# Editing a minibinder against YdcR

The target is the putative HTH-type transcriptional regulator YdcR from Variovorax sp. PBL-H6, possibly just one domain of it.

Target sequence: MPLGSAFPSPLPRATLAGYKAAAMDAVRECFSRATRASSPEGGYFLWLQLPRSVDALALHRLALACNITLAPGQIFSTDRCFTHCVRINFGDGADPRFASALRTVGELVTQLSTN

Starting binder: LPRVRIVEADGIRIRVTEYPSGRVEFRVLAPGGARLVARRRLYPATYELLIEVDGRRARYVVFRNDDEWELIQIGKPGEKDLFPPRPPGYEEEQ

Backbone model:
Amino acid sequence: MPLGSAFPSPLPRATLAGYKAAAMDAVRECFSRATRASSPEGGYFLWLQLPRSVDALALHRLALACNITLAPGQIFSTDRCFTHCVRINFGDGADPRFASALRTVGELVTQLSTN
Amino acid sequence: LPRVRIVEADGIRIRVTEYPSGRVEFRVLAPGGARLVARRRLYPATYELLIEVDGRRARYVVFRNDDEWELIQIGKPGEKDLFPPRPPGYEEEQ
């Protein structure tokens, strides 16, 4: 790779697909069954629609206390359309803490949905 | 006339000025010695701010819902950011 590039190179497509598959599996295993996930082809993120009882900002605040940063849906809309949604970036799927972080978030979703 | 709001999170207080053109300005009001290092637009009416306090940097998002602005912390100094809002290769969108 040339030194001095203004932007980092994209991940290889096979690597990104592997991270996406692992993230989807973790969501299926660790999140409430009411959770729905989608991801555009070639992208770096999952869009999760959480149970309607779960406020994504509240989820984010709890996750941040566990040193996990989320992108709560409120930041993507000016009309409060996505208050029960969160975006997860799986581009750093090589980090060994990635799966445990998703498990933690899934547990927080369950806690919030039962209260 | 420009619309002015004050938002606060974790002791960081920011003045948000929204102009009729849609341009937005941010000024850190508190704590003393805190400064806005960088900003970028993530989405219409949503900005990522890099704020330095006591030599350490933390990331925030400031966004407008309906007619009010909100500020949230999205990264702590020294925190491992496992789910950043955007991957490194997509830091700016026009």
């Amino acid at each position: 790779m040339p030194l001095g590039s203004a932007f980092p190179s994209p991940l290889p497509r096979a690597t990104l697909a592997g991270y996406k598959a692992a993230a989807m599996d973790a969501v299926r295993e660790c999140f409430s069954r009411a959770t729905r996930a989608s991801s555009p082809e070639g992208g770096y993120f999952l869009w999760l629609q959480l149970p309607r009882s779960v406020d994504a900002l509240a989820l984010h605040r709890l996750a941040l206390a566990c040193n996990i940063t989320l992108a709560p849906g409120q930041i993507f809309s000016t009309d409060r359309c996505f208050t029960h949604c969160v975006r997860i970036n799986f581009g750093d799927g090589a980090d060994p803490r990635f799966a445990s972080a998703l498990r933690t978030v899934g547990e927080l979703v369950t806690q919030l949905s039962t209260n | 006339l420009p619309r002015v709001r004050i938002v606060e999170a974790d002791g960081i207080r920011i003045r948000v000025t929204e102009y009729p053109s849609g341009r937005v300005e941010f000024r850190v009001l508190a704590p003393g010695g805190a400064r806005l290092v960088a900003r970028r637009r993530l989405y219409p009416a949503t900005y990522e701010l890099l704020i330095e306090v006591d030599g350490r940097r933390a990331r925030y998002v400031v966004f407008r819902n309906d007619d009010e602005w909100e500020l949230i912390q999205i990264g702590k100094p020294g925190e491992k950011d496992l789910f950043p809002p955007r991957p490194p290769g997509y830091e700016e969108e026009q």

All structures and binding outcomes here are computed, and none has been checked by experiment.

## The binder's tail loop and nearby strands

The first mutant is E79F, in the loop that forms the binder's tail. Glu79 rests against the target's Asn67 and hydrogen-bonds to its Thr69. The sequence containing E79F is predicted to bind more tightly, and it becomes the template for further edits. Phe79 gives up the hydrogen bond but keeps Asn67 and reaches the target's Leu64. Covering that greasy helix side chain is probably worth more than an exposed polar bond.

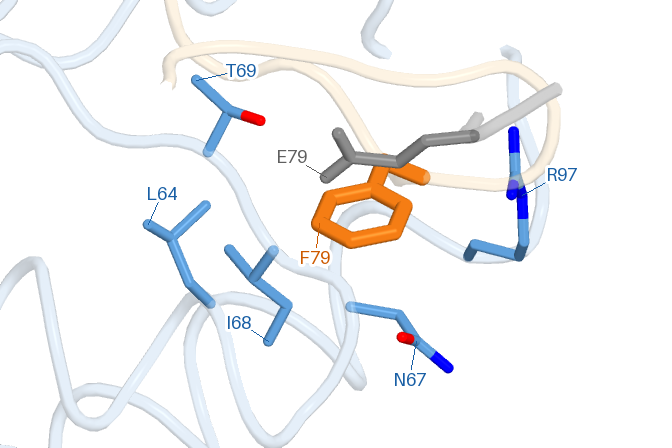
E79F, with the old side chain in gray, the new one in orange and target residues, including Leu64, Asn67 and Thr69, in blue. In every panel, a dashed line is a polar contact in that particular model; the text counts only contacts that most of the models share.

Next, D81Y and P87G go into the same loop. Asp81 only grazes the target's Thr69, while Pro87 lies against its Phe7. Incorporating the pair is expected to reduce affinity, so the template stays. Tyr81 gains a backbone hydrogen bond with Thr69 and touches the target's Arg97 and Ala101, but Gly87 loses Phe7, and the binder's Gly78 loses its bond to Arg97. Crowding by tyrosine or extra flexibility from glycine could be responsible.

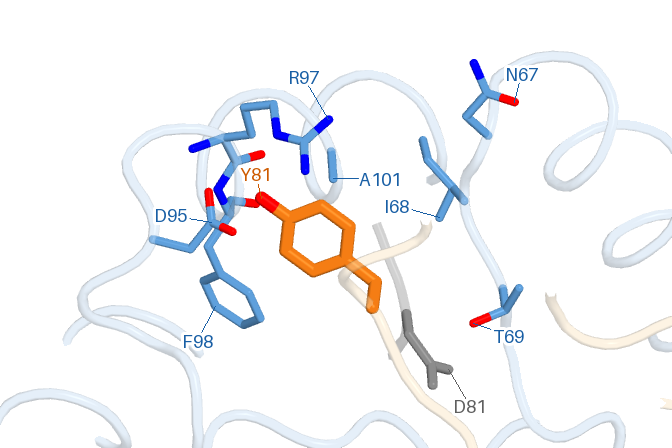
D81Y near the target's Thr69, Arg97 and Ala101.

F63L changes a strand residue that lies on the target's Leu57, Gln74 and Ile75. Under F63L, predicted affinity holds roughly steady, and the template is kept. Leu63 just brushes Gln74 and Ile75, and the binder shifts, losing some hydrogen bonds and adding one from its Lys76 to the target's Asn67. The rearrangement may offset the smaller side chain.

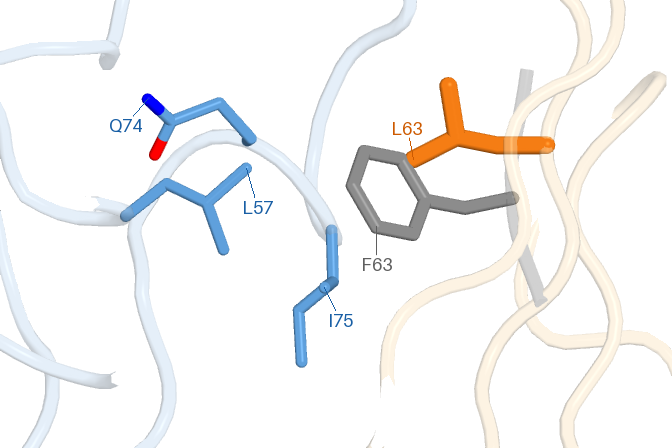
F63L beside the target's Leu57, Gln74 and Ile75.

Another mutant combines F63Y, E70K and F79W. Phe63 has the contacts just described, Glu70 sits on a strand at the fringe of the target's Leu57 and Arg80, and Phe79 covers its Leu64 and Asn67. This sequence is predicted to bind far more loosely and is dropped. No reliable pose emerges, so there are no new contacts to read. Larger rings and a reversed charge near an arginine are all suspects.

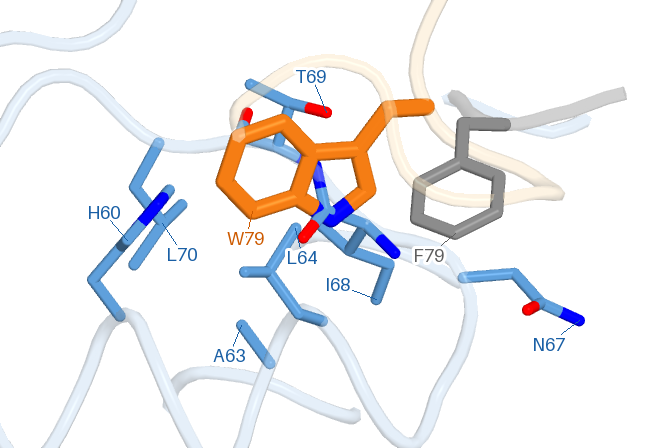
F79W, with the mutant laid onto the earlier design's pose, near the target's Leu64, Asn67 and Thr69.

P88H edits a tail proline that touches the target's Ala6 and Phe7. Incorporating it should barely alter modelled affinity, and it is not adopted. His88 makes no lasting contact, and the binder's Pro87 also leaves Phe7, suggesting that this patch contributes little.

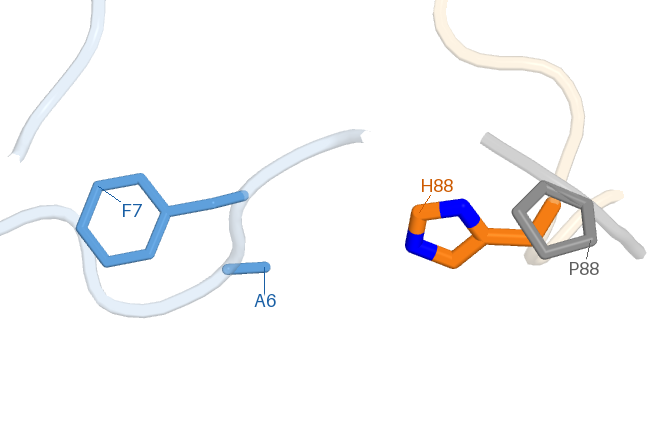
P88H near the target's Ala6 and Phe7.

F63R, F79S and K80I come together. Besides the two phenylalanines, this replaces Lys80, which pairs its backbone with the target's Asn67 and Thr69, forms salt bridges with Asp92 and Asp95, and lies along Arg97, Phe98 and Ala101. Under these edits, predicted affinity goes down sharply, and the template stands. The model finds no convincing placement. Losing both aromatic contacts along with the salt bridges may be too much at once.

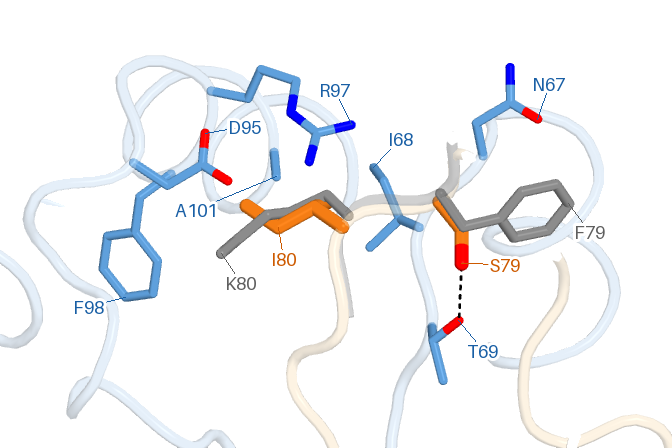
K80I and F79S near the target's Asn67, Thr69, Asp95 and Arg97.

F79W returns, now with F83I. Phe79 covers the target's Leu64 and Asn67, and Phe83, farther along the loop, meets its Thr69, Ala71 and Ile75. The sequence containing both is predicted to bind much more loosely and is set aside. Again the pose is uncertain. Tryptophan may be too bulky, or isoleucine a poor substitute for a flat ring.

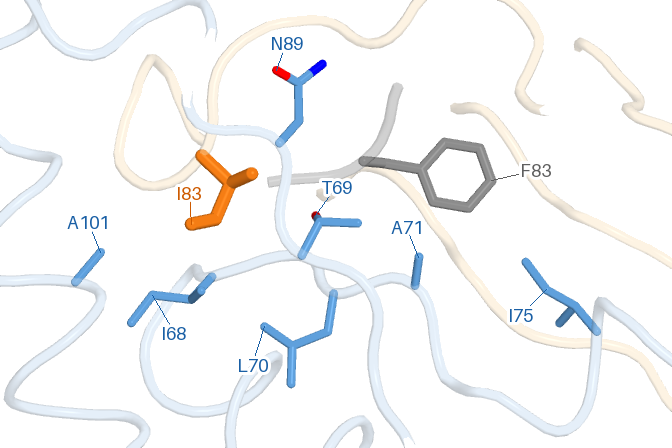
F83I, with the mutant laid onto the earlier design's pose, beside the target's Thr69, Ala71 and Ile75.

F79N alone replaces the ring over the target's Leu64 and Asn67. Incorporating it is predicted to reduce affinity, so Phe79 stays. Asn79 behaves like the original glutamate, touching Asn67 and bonding to Thr69 while missing Leu64. Since asparagine is neutral, phenylalanine's advantage probably comes from hydrophobic contact and not simply from removing a charge.

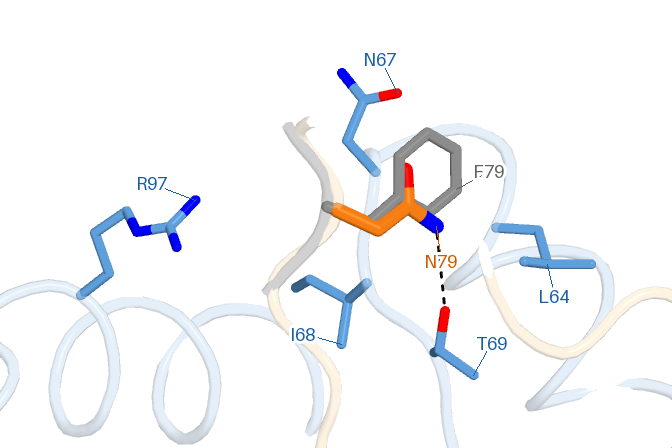
F79N beside the target's Leu64, Asn67 and Thr69.

## The binder's sheet and adjoining loops

T46S and Q73L both sit on strands. Thr46 hydrogen-bonds to the backbone of the target's Ile75, and the backbone of Gln73 bonds to its His60. Under this pair, predicted affinity goes up, and the mutant becomes the template. Both bonds survive, Leu73 adds contact with the target's Thr69, and the binder's Tyr43 trades a bond to Arg87 for contact with Ser77. Added nonpolar surface is a plausible reason, though neither edit is tested alone.

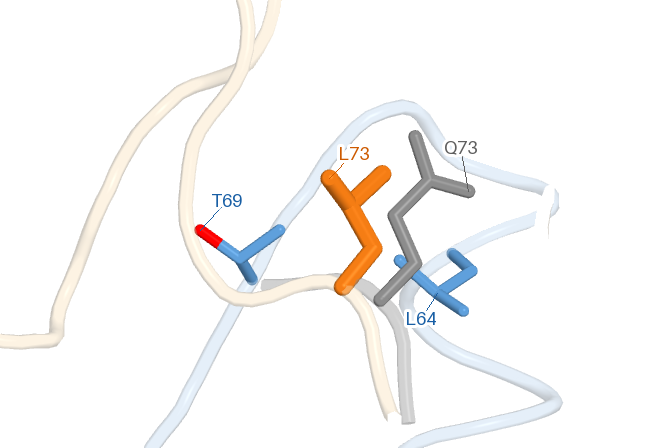
Q73L near the target's Leu64 and Thr69.

F63I is paired with F79H. Phe63 lies on the target's Leu57, Gln74 and Ile75, and Phe79 now spans its Leu64, Asn67, Ile68 and Thr69. The sequence containing these edits is predicted to bind far more loosely, leaving the template in place. Ile63 misses Leu57, while His79 retains only Asn67, to which it hydrogen-bonds. Uncovering both target leucines is a likely cost.

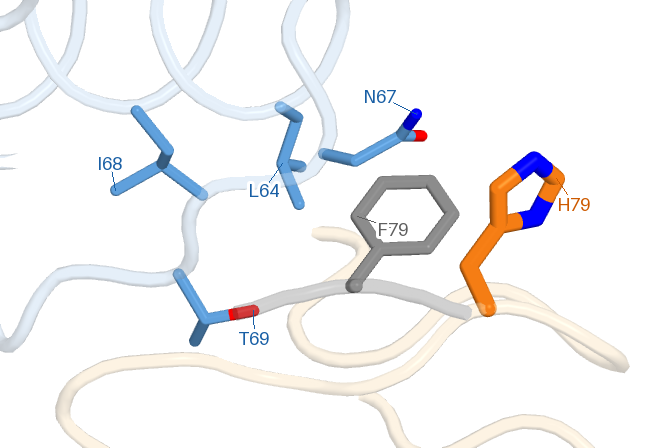
F79H beside the target's Leu64, Asn67, Ile68 and Thr69.

Y60W and I74A are also strand edits. Tyr60 has no persistent target contact, and Ile74 bonds to the target's Thr69 through its backbone. Incorporating them is expected to boost affinity, and both are carried forward. Trp60 still stays clear of the target, and Ala74 keeps the bond. Elsewhere, the binder's Phe83 gains a backbone bond with Thr69 and its Tyr43 regains Arg87. The effect looks indirect, perhaps through how the sheet and tail settle.

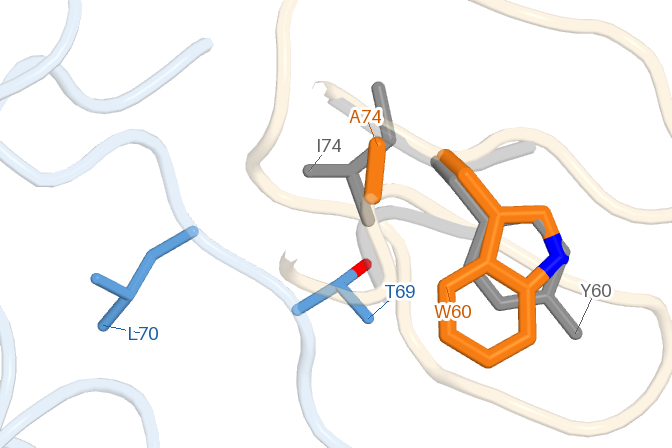
I74A and Y60W, shown with the target's Thr69 and Leu70.

The next mutant carries L73K and F83I. Leu73 bonds to the target's His60 and touches Leu64, while Phe83 pairs its backbone with Thr69 and contacts Leu70, Ala71 and Ile75. Under these edits, computed affinity falls steeply, and neither is kept. Lys73 preserves its position's contacts, but Ile83 loses Ile75 and the backbone bond, and the binder's Phe79 leaves Leu64. The tail seems less well seated, although the new charge could also contribute.

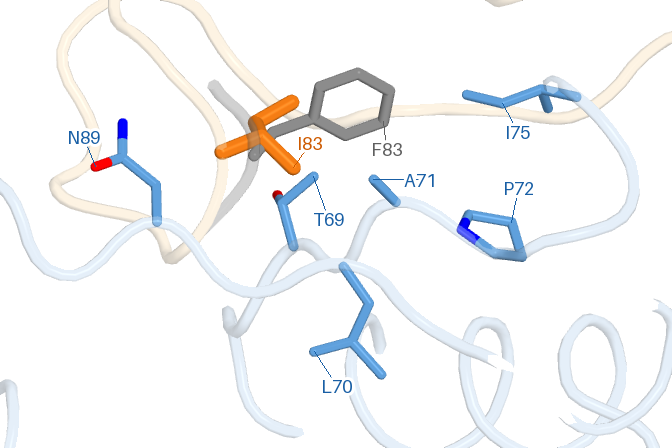
F83I among the target's Thr69, Leu70, Ala71 and Ile75.

G75I adds a side chain to a strand position that only skims the target's Thr69. The sequence containing it is predicted to bind far more loosely, so glycine stays. Ile75 in the binder finds no stable partner on the target, and the contacts do not explain the drop. The binder may need glycine's small size or backbone freedom here.

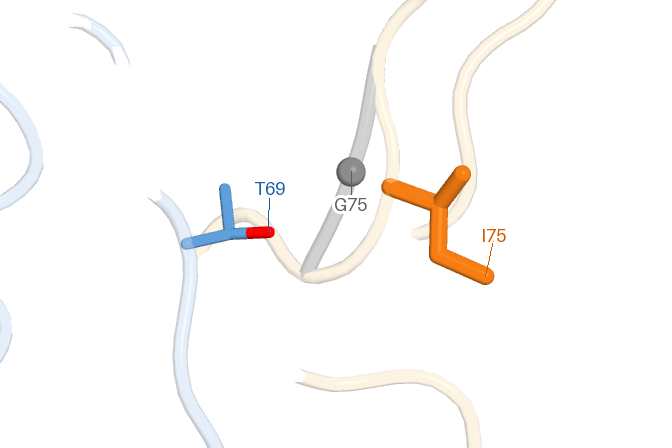
G75I near the target's Thr69.

N65M changes a loop residue in light contact with the target's Leu57, Gln74 and Arg80. Incorporating it is predicted to reduce affinity greatly, and it is discarded. Met65 does settle against Leu57, His60 and Gln74, but the binder's Val61 loses the target's Ile75. The longer side chain may pull the sheet out of position, or the turn may depend on asparagine.

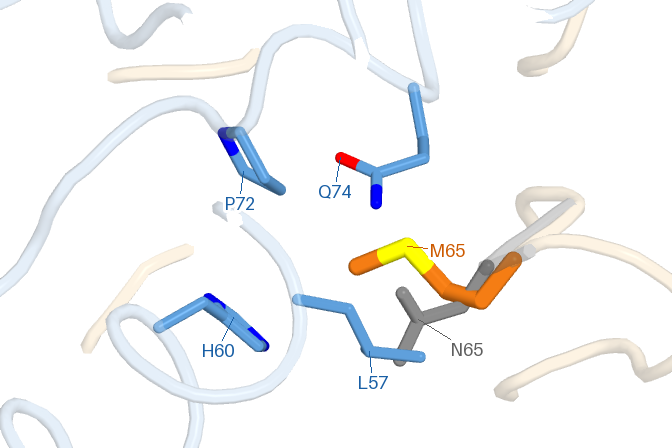
N65M, with the old binder laid onto the new pose, near the target's Leu57, His60 and Gln74.

## Around the target's Asn67 to Ile75 stretch

N65Q comes with F83Q. Asn65 is at the edge of the target's Leu57, Gln74 and Arg80, and Phe83 bonds to Thr69 while covering Leu70, Ala71 and Ile75. Under the pair, predicted affinity goes down, and the template is unchanged. Gln65 meets Gln74 and Arg80, but Gln83 keeps only Ala71. A polar amide probably suits this nonpolar surface poorly, though lengthening residue 65 may also cost something.

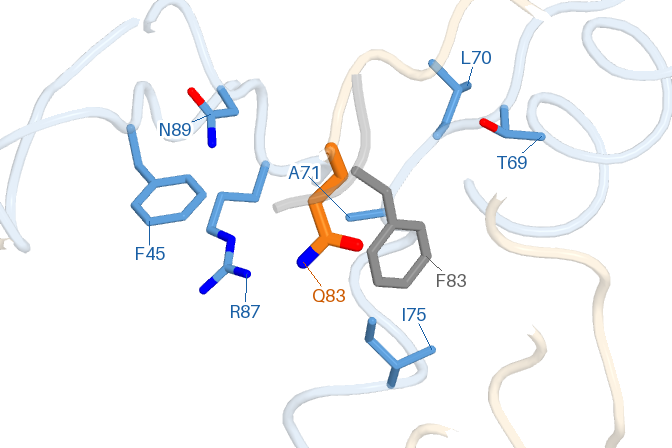
F83Q near the target's Thr69, Leu70, Ala71 and Ile75.

L73V and L82S each shrink a leucine. Leu73 contacts the target's His60 and Leu64. Leu82 nestles among its Ile68, Leu70, Ile88 and Phe98, with backbone bonds to Thr69 and Asn89. The sequence containing both is predicted to bind much more loosely and is not kept. Val73 holds the same contacts. Ser82 keeps the backbone bonds and adds a bond to Thr69, but of the hydrophobic cluster it touches only Leu70. Leaving that pocket unfilled is the likeliest cause.

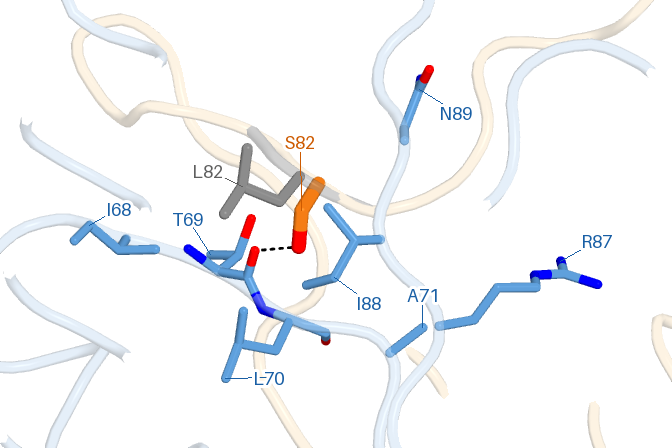
L82S beside the target's Ile68, Thr69, Leu70, Ile88 and Asn89.

R64Q is combined with F83V. Arg64, on a strand, brushes the target's Gln74, Ser77 and Thr78, and Phe83 has its usual hold on Thr69, Leu70, Ala71 and Ile75. Incorporating both is expected to cut affinity severely, so the template remains. Gln64 stays peripheral, while Val83 loses Ile75 and the Thr69 bond. This echoes isoleucine and suggests that valine is too short.

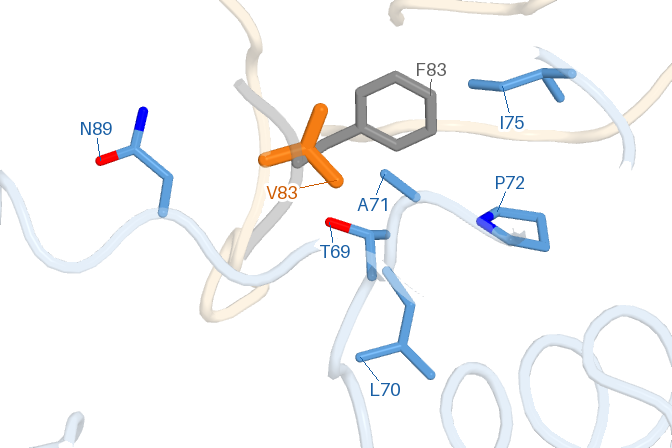
F83V near the target's Thr69, Leu70, Ala71 and Ile75.

D66P, K80T and R86E are all loop edits. Asp66 pairs its backbone with the target's Thr78 and touches Arg80. Lys80 has backbone bonds to the target's Asn67 and Thr69, salt bridges to Asp92 and Asp95, and contact with Arg97, Phe98 and Ala101. Arg86 has no regular partner. Under this trio, predicted affinity goes up, giving a new template. Pro66 rests on Thr78 and Arg80, Thr80 keeps the backbone bonds without the salt bridges, and Glu86 forms a salt bridge with the target's Arg87. A stiffer turn and less positive charge near target arginines may both help, but the credit cannot be divided.

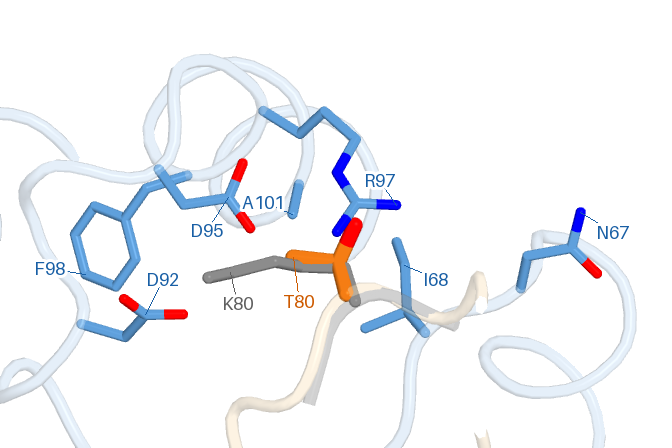
K80T near the target's Asn67, Asp92, Asp95, Arg97 and Ala101.

P44L is paired with F83L. Pro44, in a loop, grazes the target's Phe76, and Phe83 bonds to Thr69 and lies across it, Leu70, Ala71 and Ile75. The sequence containing these edits is predicted to bind far more loosely and is dropped. Leu44 makes no sustained contact, and the neighboring Tyr43 loses the target's Ile75 and Arg87. Leu83 misses Ile75 and the Thr69 bond. A loosened turn and the lost ring could each contribute.

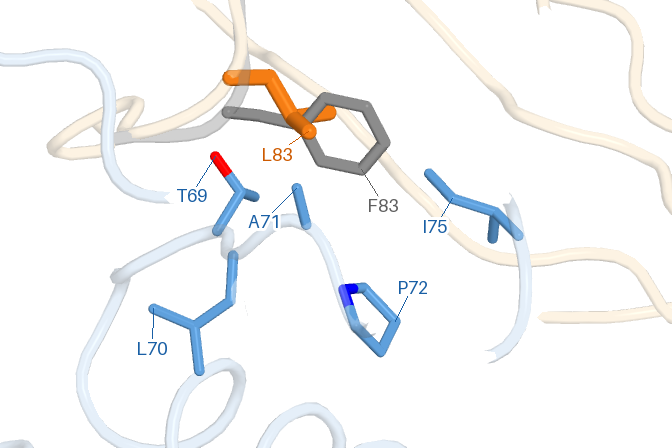
F83L beside the target's Thr69, Leu70, Ala71 and Ile75.

## The whole interface

The best design carries T46S, Y60W, D66P, Q73L, I74A, E79F, K80T and R86E. It is predicted to bind far better than the starting binder, with a confidently modelled interface.

Final binder: LPRVRIVEADGIRIRVTEYPSGRVEFRVLAPGGARLVARRRLYPASYELLIEVDGRRARWVVFRNPDEWELILAGKPGFTDLFPPEPPGYEEEQ

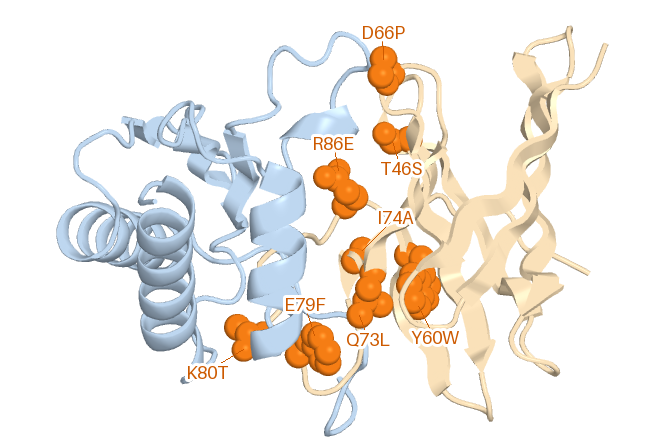
The final complex, with the target in pale blue, the binder in pale orange and side chains that differ from the start as orange spheres.

The predictions favor a tail that pairs its backbone with the target's Asn67, Thr69 and Asn89 through binder positions 80, 82 and 83, with hydrophobic side chains anchoring it. Phe79 covers the target's Leu64, Leu82 fills the pocket formed by Ile68, Leu70, Ile88 and Phe98, and Phe83 reaches across Leu70 and Ala71 to Ile75. Position 79 has the cleanest evidence. Every replacement at 82 or 83 fares worse, but always alongside another edit.

On the binder's sheet, Tyr43, Val61 and Phe63 gather around the target's Ile75, with leucine tolerated at 63. A small hydroxyl at 46 bonds to the Ile75 backbone, Leu73 touches the target's Leu64, and position 74 needs no more than alanine. At the rim, the favored design sets Glu70 and Glu86 against the target's Arg61 and Arg87, and does without a lysine at 80.

The predictions argue against polar side chains at 79, 82 and 83, aliphatic substitutes for Phe83, a bulky residue in place of Gly75, and a longer one in place of Asn65.